# Fitting a nanobody to a STAS/SEC14 domain protein

The nanobody covers a patch of loops and helices on a STAS/SEC14 domain-containing protein from Asticcacaulis, where nonpolar side chains lie among charged ones. Every structure and binding verdict here comes from computation, not experiment.

Target: MRSRLIFSIDEEQKRITVRYIGDISGNEIVTELTKHLESVGDVWLYDMTFDMRRFEGFVPFEELARLAKHWATIAQGRDVGRKVAIVSNDPLVLARANAYSIEFPTRSFRIFQDMADADLWLDGELTESAAKLVS

Starting nanobody: QVQLQESGGGLVQAGGSLRLSCAASGSTSSIEAVGWYRQAPGKEREQVAGILSDGSTGYADSVKGRFTISRDNDTVYLQMNSLKPEDTAVYYCAAALPPSSRSYSDIIYWGQGTQVTVSS

The predicted pose of the binder on its target:
């Protein structure tokens, strides 16, 4: 399977979906995400879904911190309360829940095991009891 | 380089317990995360449990409350209680290391697997 990052934008709903495929490296993930996010006007107004269900790699903590630094430069705190859904069955992603809140303090994070629940949460239709909380 | 060896698998009756071990050797000081994975016949490999270097843990919904991951030095354990026939699989451990200053690739090492069979 070819490793890649697939970036999709819905400008009407202000949603970005990022899909991880294969064993894409943490460095390539951060580089490609930063490039794509810098190309989107008013990107801090977007909710995001990170679909990691087909991700076969691992993002080291240092690369997560580097992504957070780049995001802080892009968003400059204008993204307060914007939602980030992470979709994964990987327990290592679940174990990293604390780090998401620390590294991205202005955003609201939740982890889901399927895309349908993530979409419901972004739509404002999913209660706290139906999803696992990160923050 | 890191080598991983799983042990502790076997045949057990439903409702029983097993403790799997994942012993790491080699250059183990940089291991950031260790995960347990399983693959049943005819199914895709699935994630089971994970532990990070800071002690944080995570579990798949199917095993929460029944399985516990822990670490003692270079050995990671998976305590499996209340086993069910659907837990039958080959169990693998994998270790993730951060990239070195000269590397931009994730570094993941896999064990060879240990068979767990749960009879009804």
């Amino acid at each position: 399977m070819r490793s890649r990052l697939i970036f999709s934008i819905d400008e009407e709903q202000k949603r970005i979906t990022v899909r991880y495929i294969g064993d894409i490296s943490g460095n390539e993930i951060v580089t490609e995400l930063t490039k794509h996010l810098e190309s989107v006007g008013d990107v801090w107004l977007y909710d995001m879904t990170f679909d990691m269900r087909r991700f076969e790699g691992f993002v080291p903590f240092e690369e997560l911190a580097r992504l957070a630094k780049h995001w802080a430069t892009i968003a400059q705190g204008r993204d307060v309360g914007r939602k980030v859904a992470i979709v994964s069955n990987d327990p290592l992603v679940l174990a990293r829940a604390n780090a998401y809140s620390i590294e991205f303090p202005t955003r609201s994070f939740r982890i889901f095991q399927d895309m349908a629940d993530a979409d419901l949460w972004l739509d404002g239709e999913l209660t706290e009891s139906a999803a696992k909380l990160v923050s | 380089q890191v080598q991983l060896q799983e042990s502790g698998g076997g045949l057990v009756q439903a409702g029983g317990s097993l403790r799997l071990s994942c012993a790491a050797s080699g250059s183990t000081s940089s291991i950031e995360a260790v995960g347990w994975y399983r693959q049943a016949p005819g199914k895709e490999r699935e994630q089971v449990a994970g532990i990070l270097s800071d002690g944080s843990t995570g579990y798949a919904d199917s095993v929460k409350g029944r399985f516990t991951i822990s670490r003692d030095n270079d050995t990671v354990y998976l305590q499996m209680n209340s086993l069910k026939p659907e837990d039958t699989a080959v169990y693998y451990c994998a270790a993730a290391l951060p990239p070195s200053s000269r590397s931009y690739s994730d570094i993941i090492y896999w064990g060879q697997g240990t068979q767990v069979t749960v009879s009804s």

Numbering runs sequentially along each chain, without an antibody scheme. Residues belong to the binder unless marked as the target's.

## E32M, A96I and D106A

Problem: E32 in CDR1 and D106 in CDR3 hydrogen-bond to the target's backbone, and both join A96 against target F58. What do E32M, A96I and D106A do?

Solution: The mutant underperforms the start by far in silico, with no reliable placement. Lost hydrogen bonds or crowding by isoleucine could be responsible.

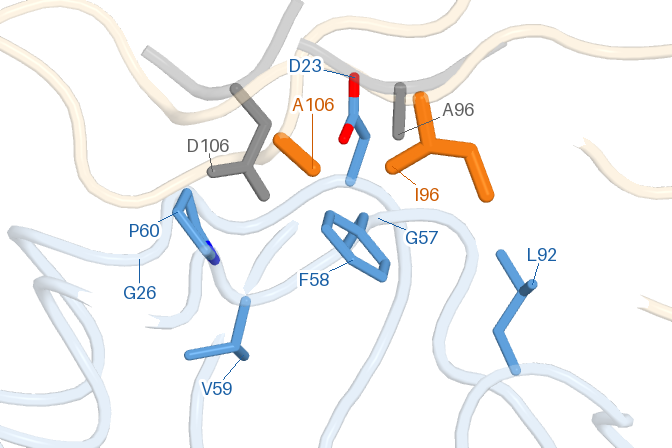
D106A and A96I overlaid on the earlier pose near target F58, with old side chains gray, new ones orange and target residues blue. In every panel, a dashed line is a polar contact in that particular model; the text counts only contacts that most of the models share.

## E32P and S56N

Problem: E32 bonds to the backbone of target F61, while S56 in CDR2 rests on target A95. How do E32P and S56N fare?

Solution: The calculation strongly disfavors them and finds no dependable pose. Proline cannot replace glutamate's hydrogen bond and may distort CDR1, though S56N could contribute.

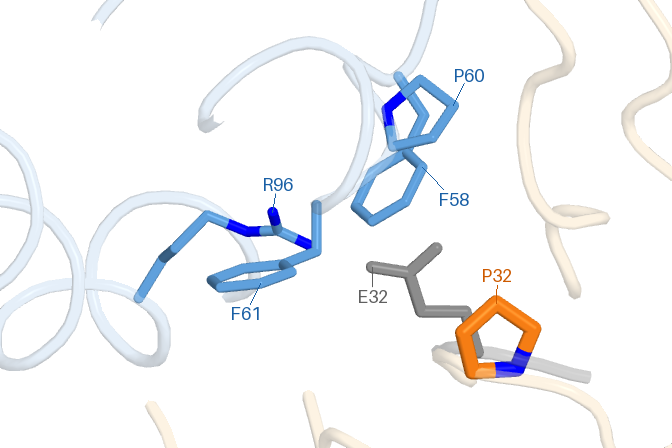
E32P overlaid on the earlier pose near target P60 and F61.

## P98K, P99S and D106G

Problem: In CDR3, P98 and P99 graze target P60, while D106 bonds to the backbone of target G26 and F58. What follows from P98K, P99S and D106G?

Solution: This mutant outperforms the start in silico and becomes the best design so far. S99 meets target P60 and hydrogen-bonds to target E63, while K98 and G106 make only light contact. E32 gains packing against target F61, and S105 bonds to target N27, although Y104 loses its bond to target S25. A more flexible loop may settle better here.

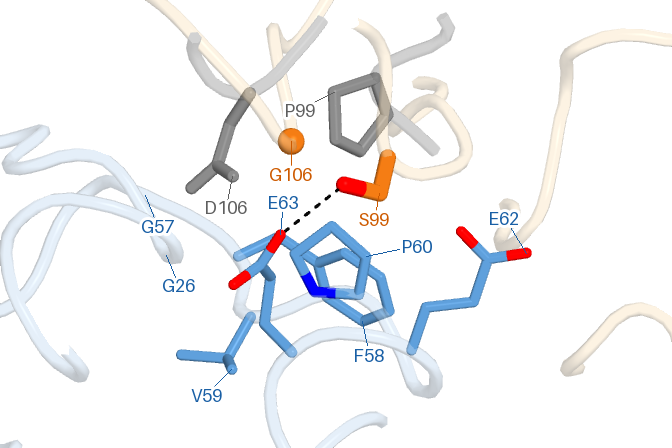
D106G and P99S near target F58, P60 and E63.

## G106W

Problem: G106 brushes target F58 and P60. What happens when G106W adds a large aromatic side chain?

Solution: The swap is heavily disfavored by the calculation, and the placement becomes uncertain. Tryptophan probably needs more room than this position offers.

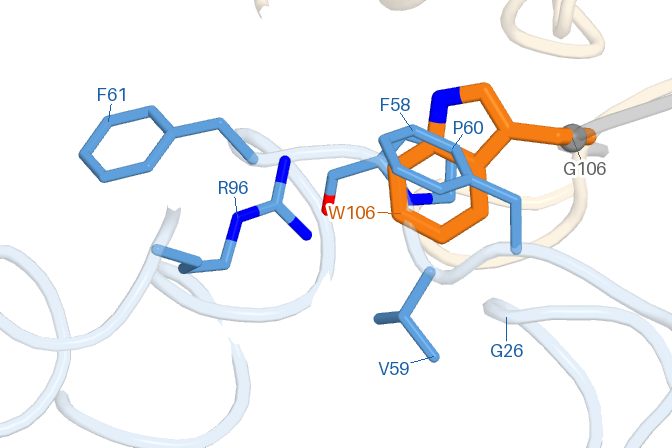
G106W overlaid on the earlier pose near target F58 and P60.

## L52F, S103L and Y104S

Problem: L52 in CDR2 nestles against target F58, A95 and R96, while S103 and Y104 in CDR3 lack steady partners. How do L52F, S103L and Y104S compare?

Solution: They underperform badly in silico, yielding no convincing complex. Phenylalanine may overfill leucine's space, but the other swaps could also disturb CDR3.

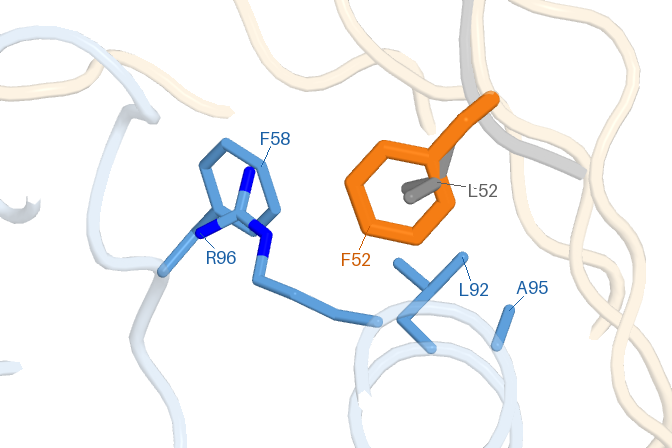
L52F near target F58, A95 and R96.

## Y59F and I107L

Problem: Y59 in CDR2 skims target P91 and L94, and I107 in CDR3 has no lasting target contact. What comes of Y59F and I107L?

Solution: The calculation favors the pair, and both carry forward. F59 keeps the same light contacts and L107 just reaches target F58 and L92, while S105 loses its bond to target N27 and I108 leaves target G57. A better nonpolar fit is possible, but the contacts give no clear explanation.

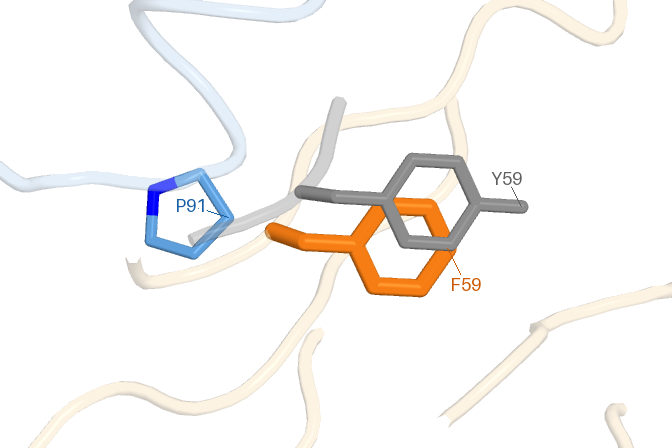
Y59F near target P91.

## L52E and T57Y

Problem: L52 lies against target F58, A95 and R96, and nearby T57 grazes target A95. What is the effect of L52E and T57Y?

Solution: The mutant falls far behind in silico, without a trustworthy pose. Despite target R96 nearby, a charge probably suits this largely nonpolar spot poorly; the added tyrosine may also interfere.

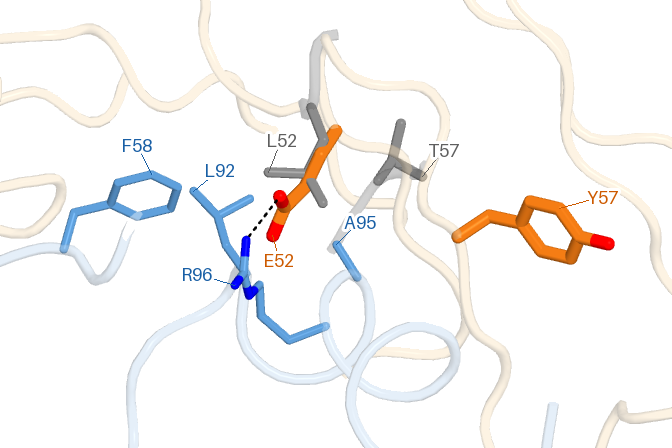
L52E and T57Y near target A95 and R96.

## L52P

Problem: L52P alone replaces the same leucine beside target F58. How does proline fare?

Solution: It is strongly disfavored by the calculation, which cannot place the binder reliably. Proline likely removes leucine's packing and may strain the CDR2 backbone.

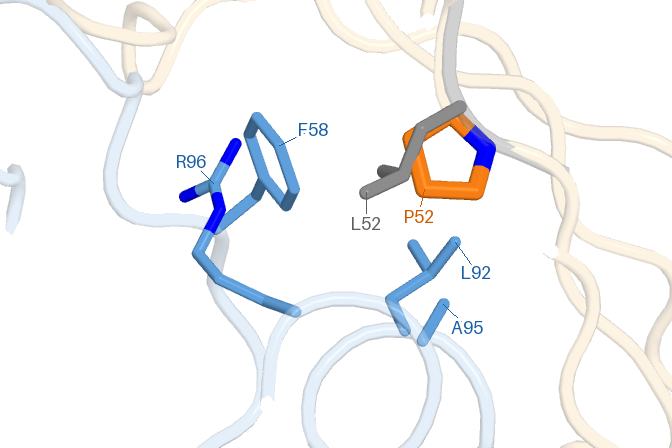
L52P overlaid on the earlier pose near target F58 and A95.

## L52F and L107Y

Problem: L52 presses on target F58, while L107 lightly touches target F58 and L92. What do the rings of L52F and L107Y bring?

Solution: The mutant underperforms by a wide margin in silico, with no settled pose. Both mutants containing L52F fare alike, suggesting crowding, although neither isolates that swap.

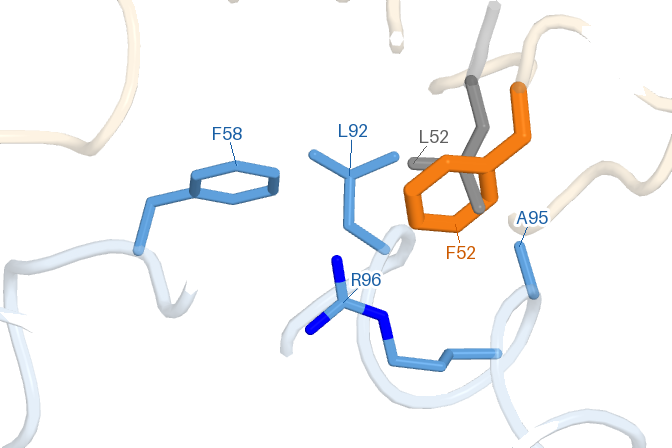
L52F near target F58 and L92.

## G58I, L97Y and S101T

Problem: The binder's G58 in CDR2 skims target P91, L94 and A95. In CDR3, L97 grazes target F58 and P60, and S101 has no steady partner. Where do G58I, L97Y and S101T lead?

Solution: The calculation disfavors them sharply. The binder adopts a different pose, with I58 against target L94 and neither Y97 nor T101 steadily engaged. Added bulk may displace it.

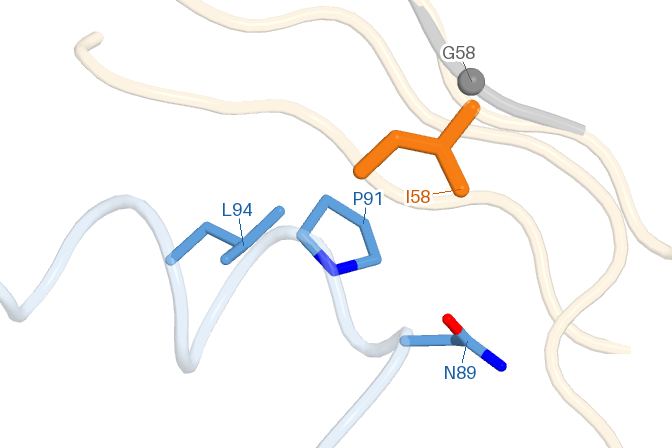
G58I near target P91 and L94, with the old binder overlaid on the new pose.

## G58Y

Problem: G58Y changes only that glycine, beside target P91, L94 and A95. What is the result?

Solution: It underperforms severely in silico, and no reliable pose emerges. This close approach to the target's helix probably leaves little room for a side chain.

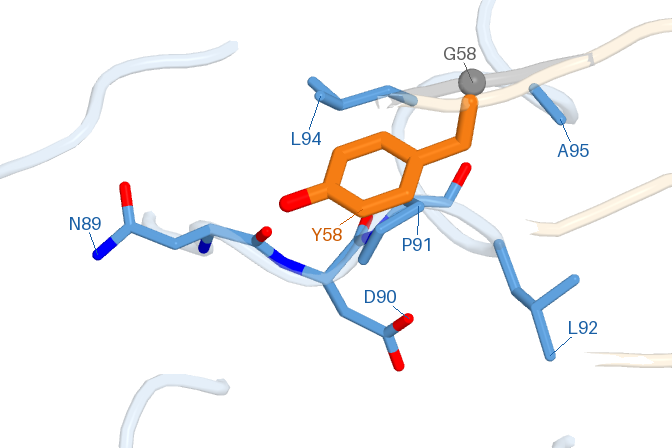
G58Y overlaid on the earlier pose near target P91, L94 and A95.

## I108A

Problem: I108 in CDR3 now has no steady target contact. Does trimming it with I108A matter?

Solution: The swap is favored by the calculation and joins the best design so far. A108 also lacks a steady partner, so contacts do not explain the gain.

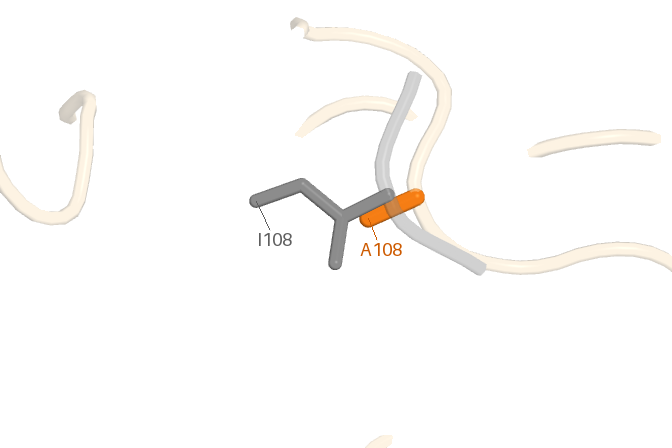
I108A, with no target residue close enough to draw.

## G58S, S100K and S105P

Problem: G58 skims target P91, S100 brushes target N27 and E63 among others, and S105 now rests on target D23. How do G58S, S100K and S105P perform?

Solution: They greatly underperform in silico, leaving the pose unresolved. Even serine may be too large at position 58, though either CDR3 swap could be responsible.

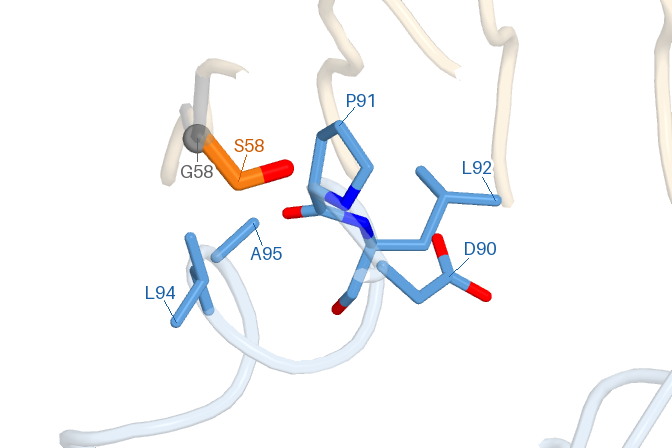
G58S overlaid on the earlier pose near target P91 and L94.

## F59Y, K98S and A108Y

Problem: F59 grazes target P91 and L94, K98 brushes target P60 and E62, and A108 has no regular partner. What do F59Y, K98S and A108Y change?

Solution: The calculation disfavors this mutant, though less severely than the previous one. Y108 lies against target E56, G57, F58 and L92, Y59 keeps its light contacts, and S98 disengages. Extra contact does not guarantee a better prediction, and the cause remains unclear.

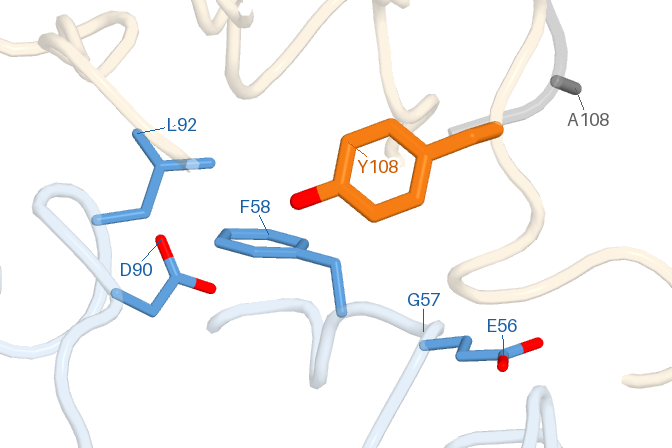
A108Y near target E56, G57, F58 and L92.

## A33D and I51V

Problem: A33 in CDR1 sits against target F58 and L92, and I51 in CDR2 just reaches the latter. What happens with A33D and I51V?

Solution: The pair is strongly disfavored by the calculation, with no credible placement. Burying aspartate against nonpolar side chains seems a likelier cause than the conservative I51V.

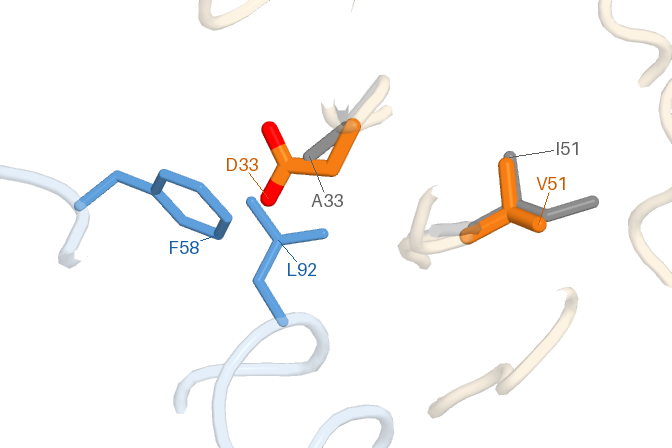
A33D and I51V overlaid on the earlier pose near target F58 and L92.

## A33S, G50R and S103Y

Problem: A33 contacts target F58 and L92, G50 in CDR2 skims target P91 and L92, and S103 grazes target S25. How do A33S, G50R and S103Y fare?

Solution: The mutant underperforms by far in silico. In a changed pose, S33 hydrogen-bonds to target D90, R50 forms a salt bridge with it, and Y103 reaches target R110, F112 and E128. The larger side chains may be incompatible with the earlier fit.

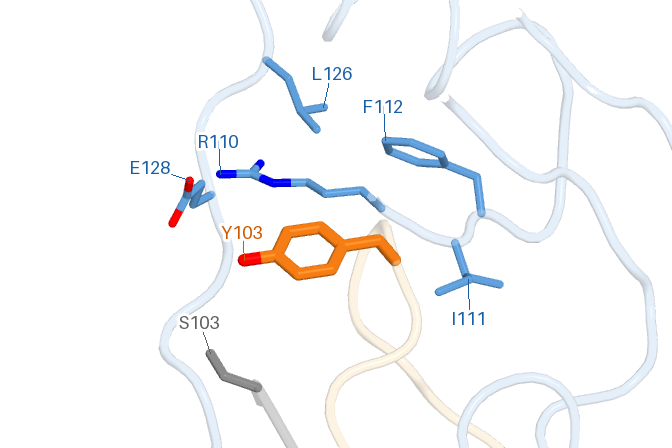
S103Y near target R110, F112 and E128, with the old binder overlaid on the new pose.

## What this target wants

The best design overall carries Y59F, P98K, P99S, D106G, I107L and I108A. It far outperforms the start in silico, with a confidently predicted interface.

Final nanobody: QVQLQESGGGLVQAGGSLRLSCAASGSTSSIEAVGWYRQAPGKEREQVAGILSDGSTGFADSVKGRFTISRDNDTVYLQMNSLKPEDTAVYYCAAALKSSSRSYSGLAYWGQGTQVTVSS

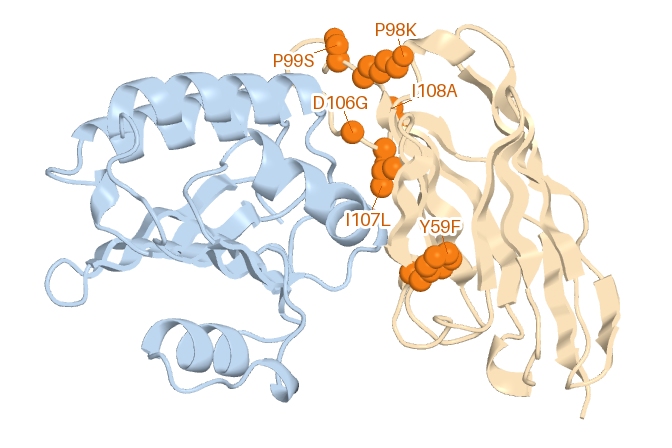
The final complex, with the target pale blue, the binder pale orange and changed side chains as orange spheres.

The predictions favor compact nonpolar side chains around target F58, supplied by A33, L52 and A96. Beside them, E32 provides a carboxylate that hydrogen-bonds to the backbone of target F61 and forms a salt bridge with target R96. Polar residues complete the rim: framework Q47 meets target D90 and P91, framework D61 bonds to target Q113, S56 meets target A95, and S105 meets target D23.

The calculations also favor glycine at binder positions 58 and 106 and alanine at 108. Single swaps argue against large aromatics at 58 or 106 and proline at 52. Combined swaps suggest, less firmly, keeping E32 and avoiding negative charge at 33 or 52 and an aromatic ring at 52.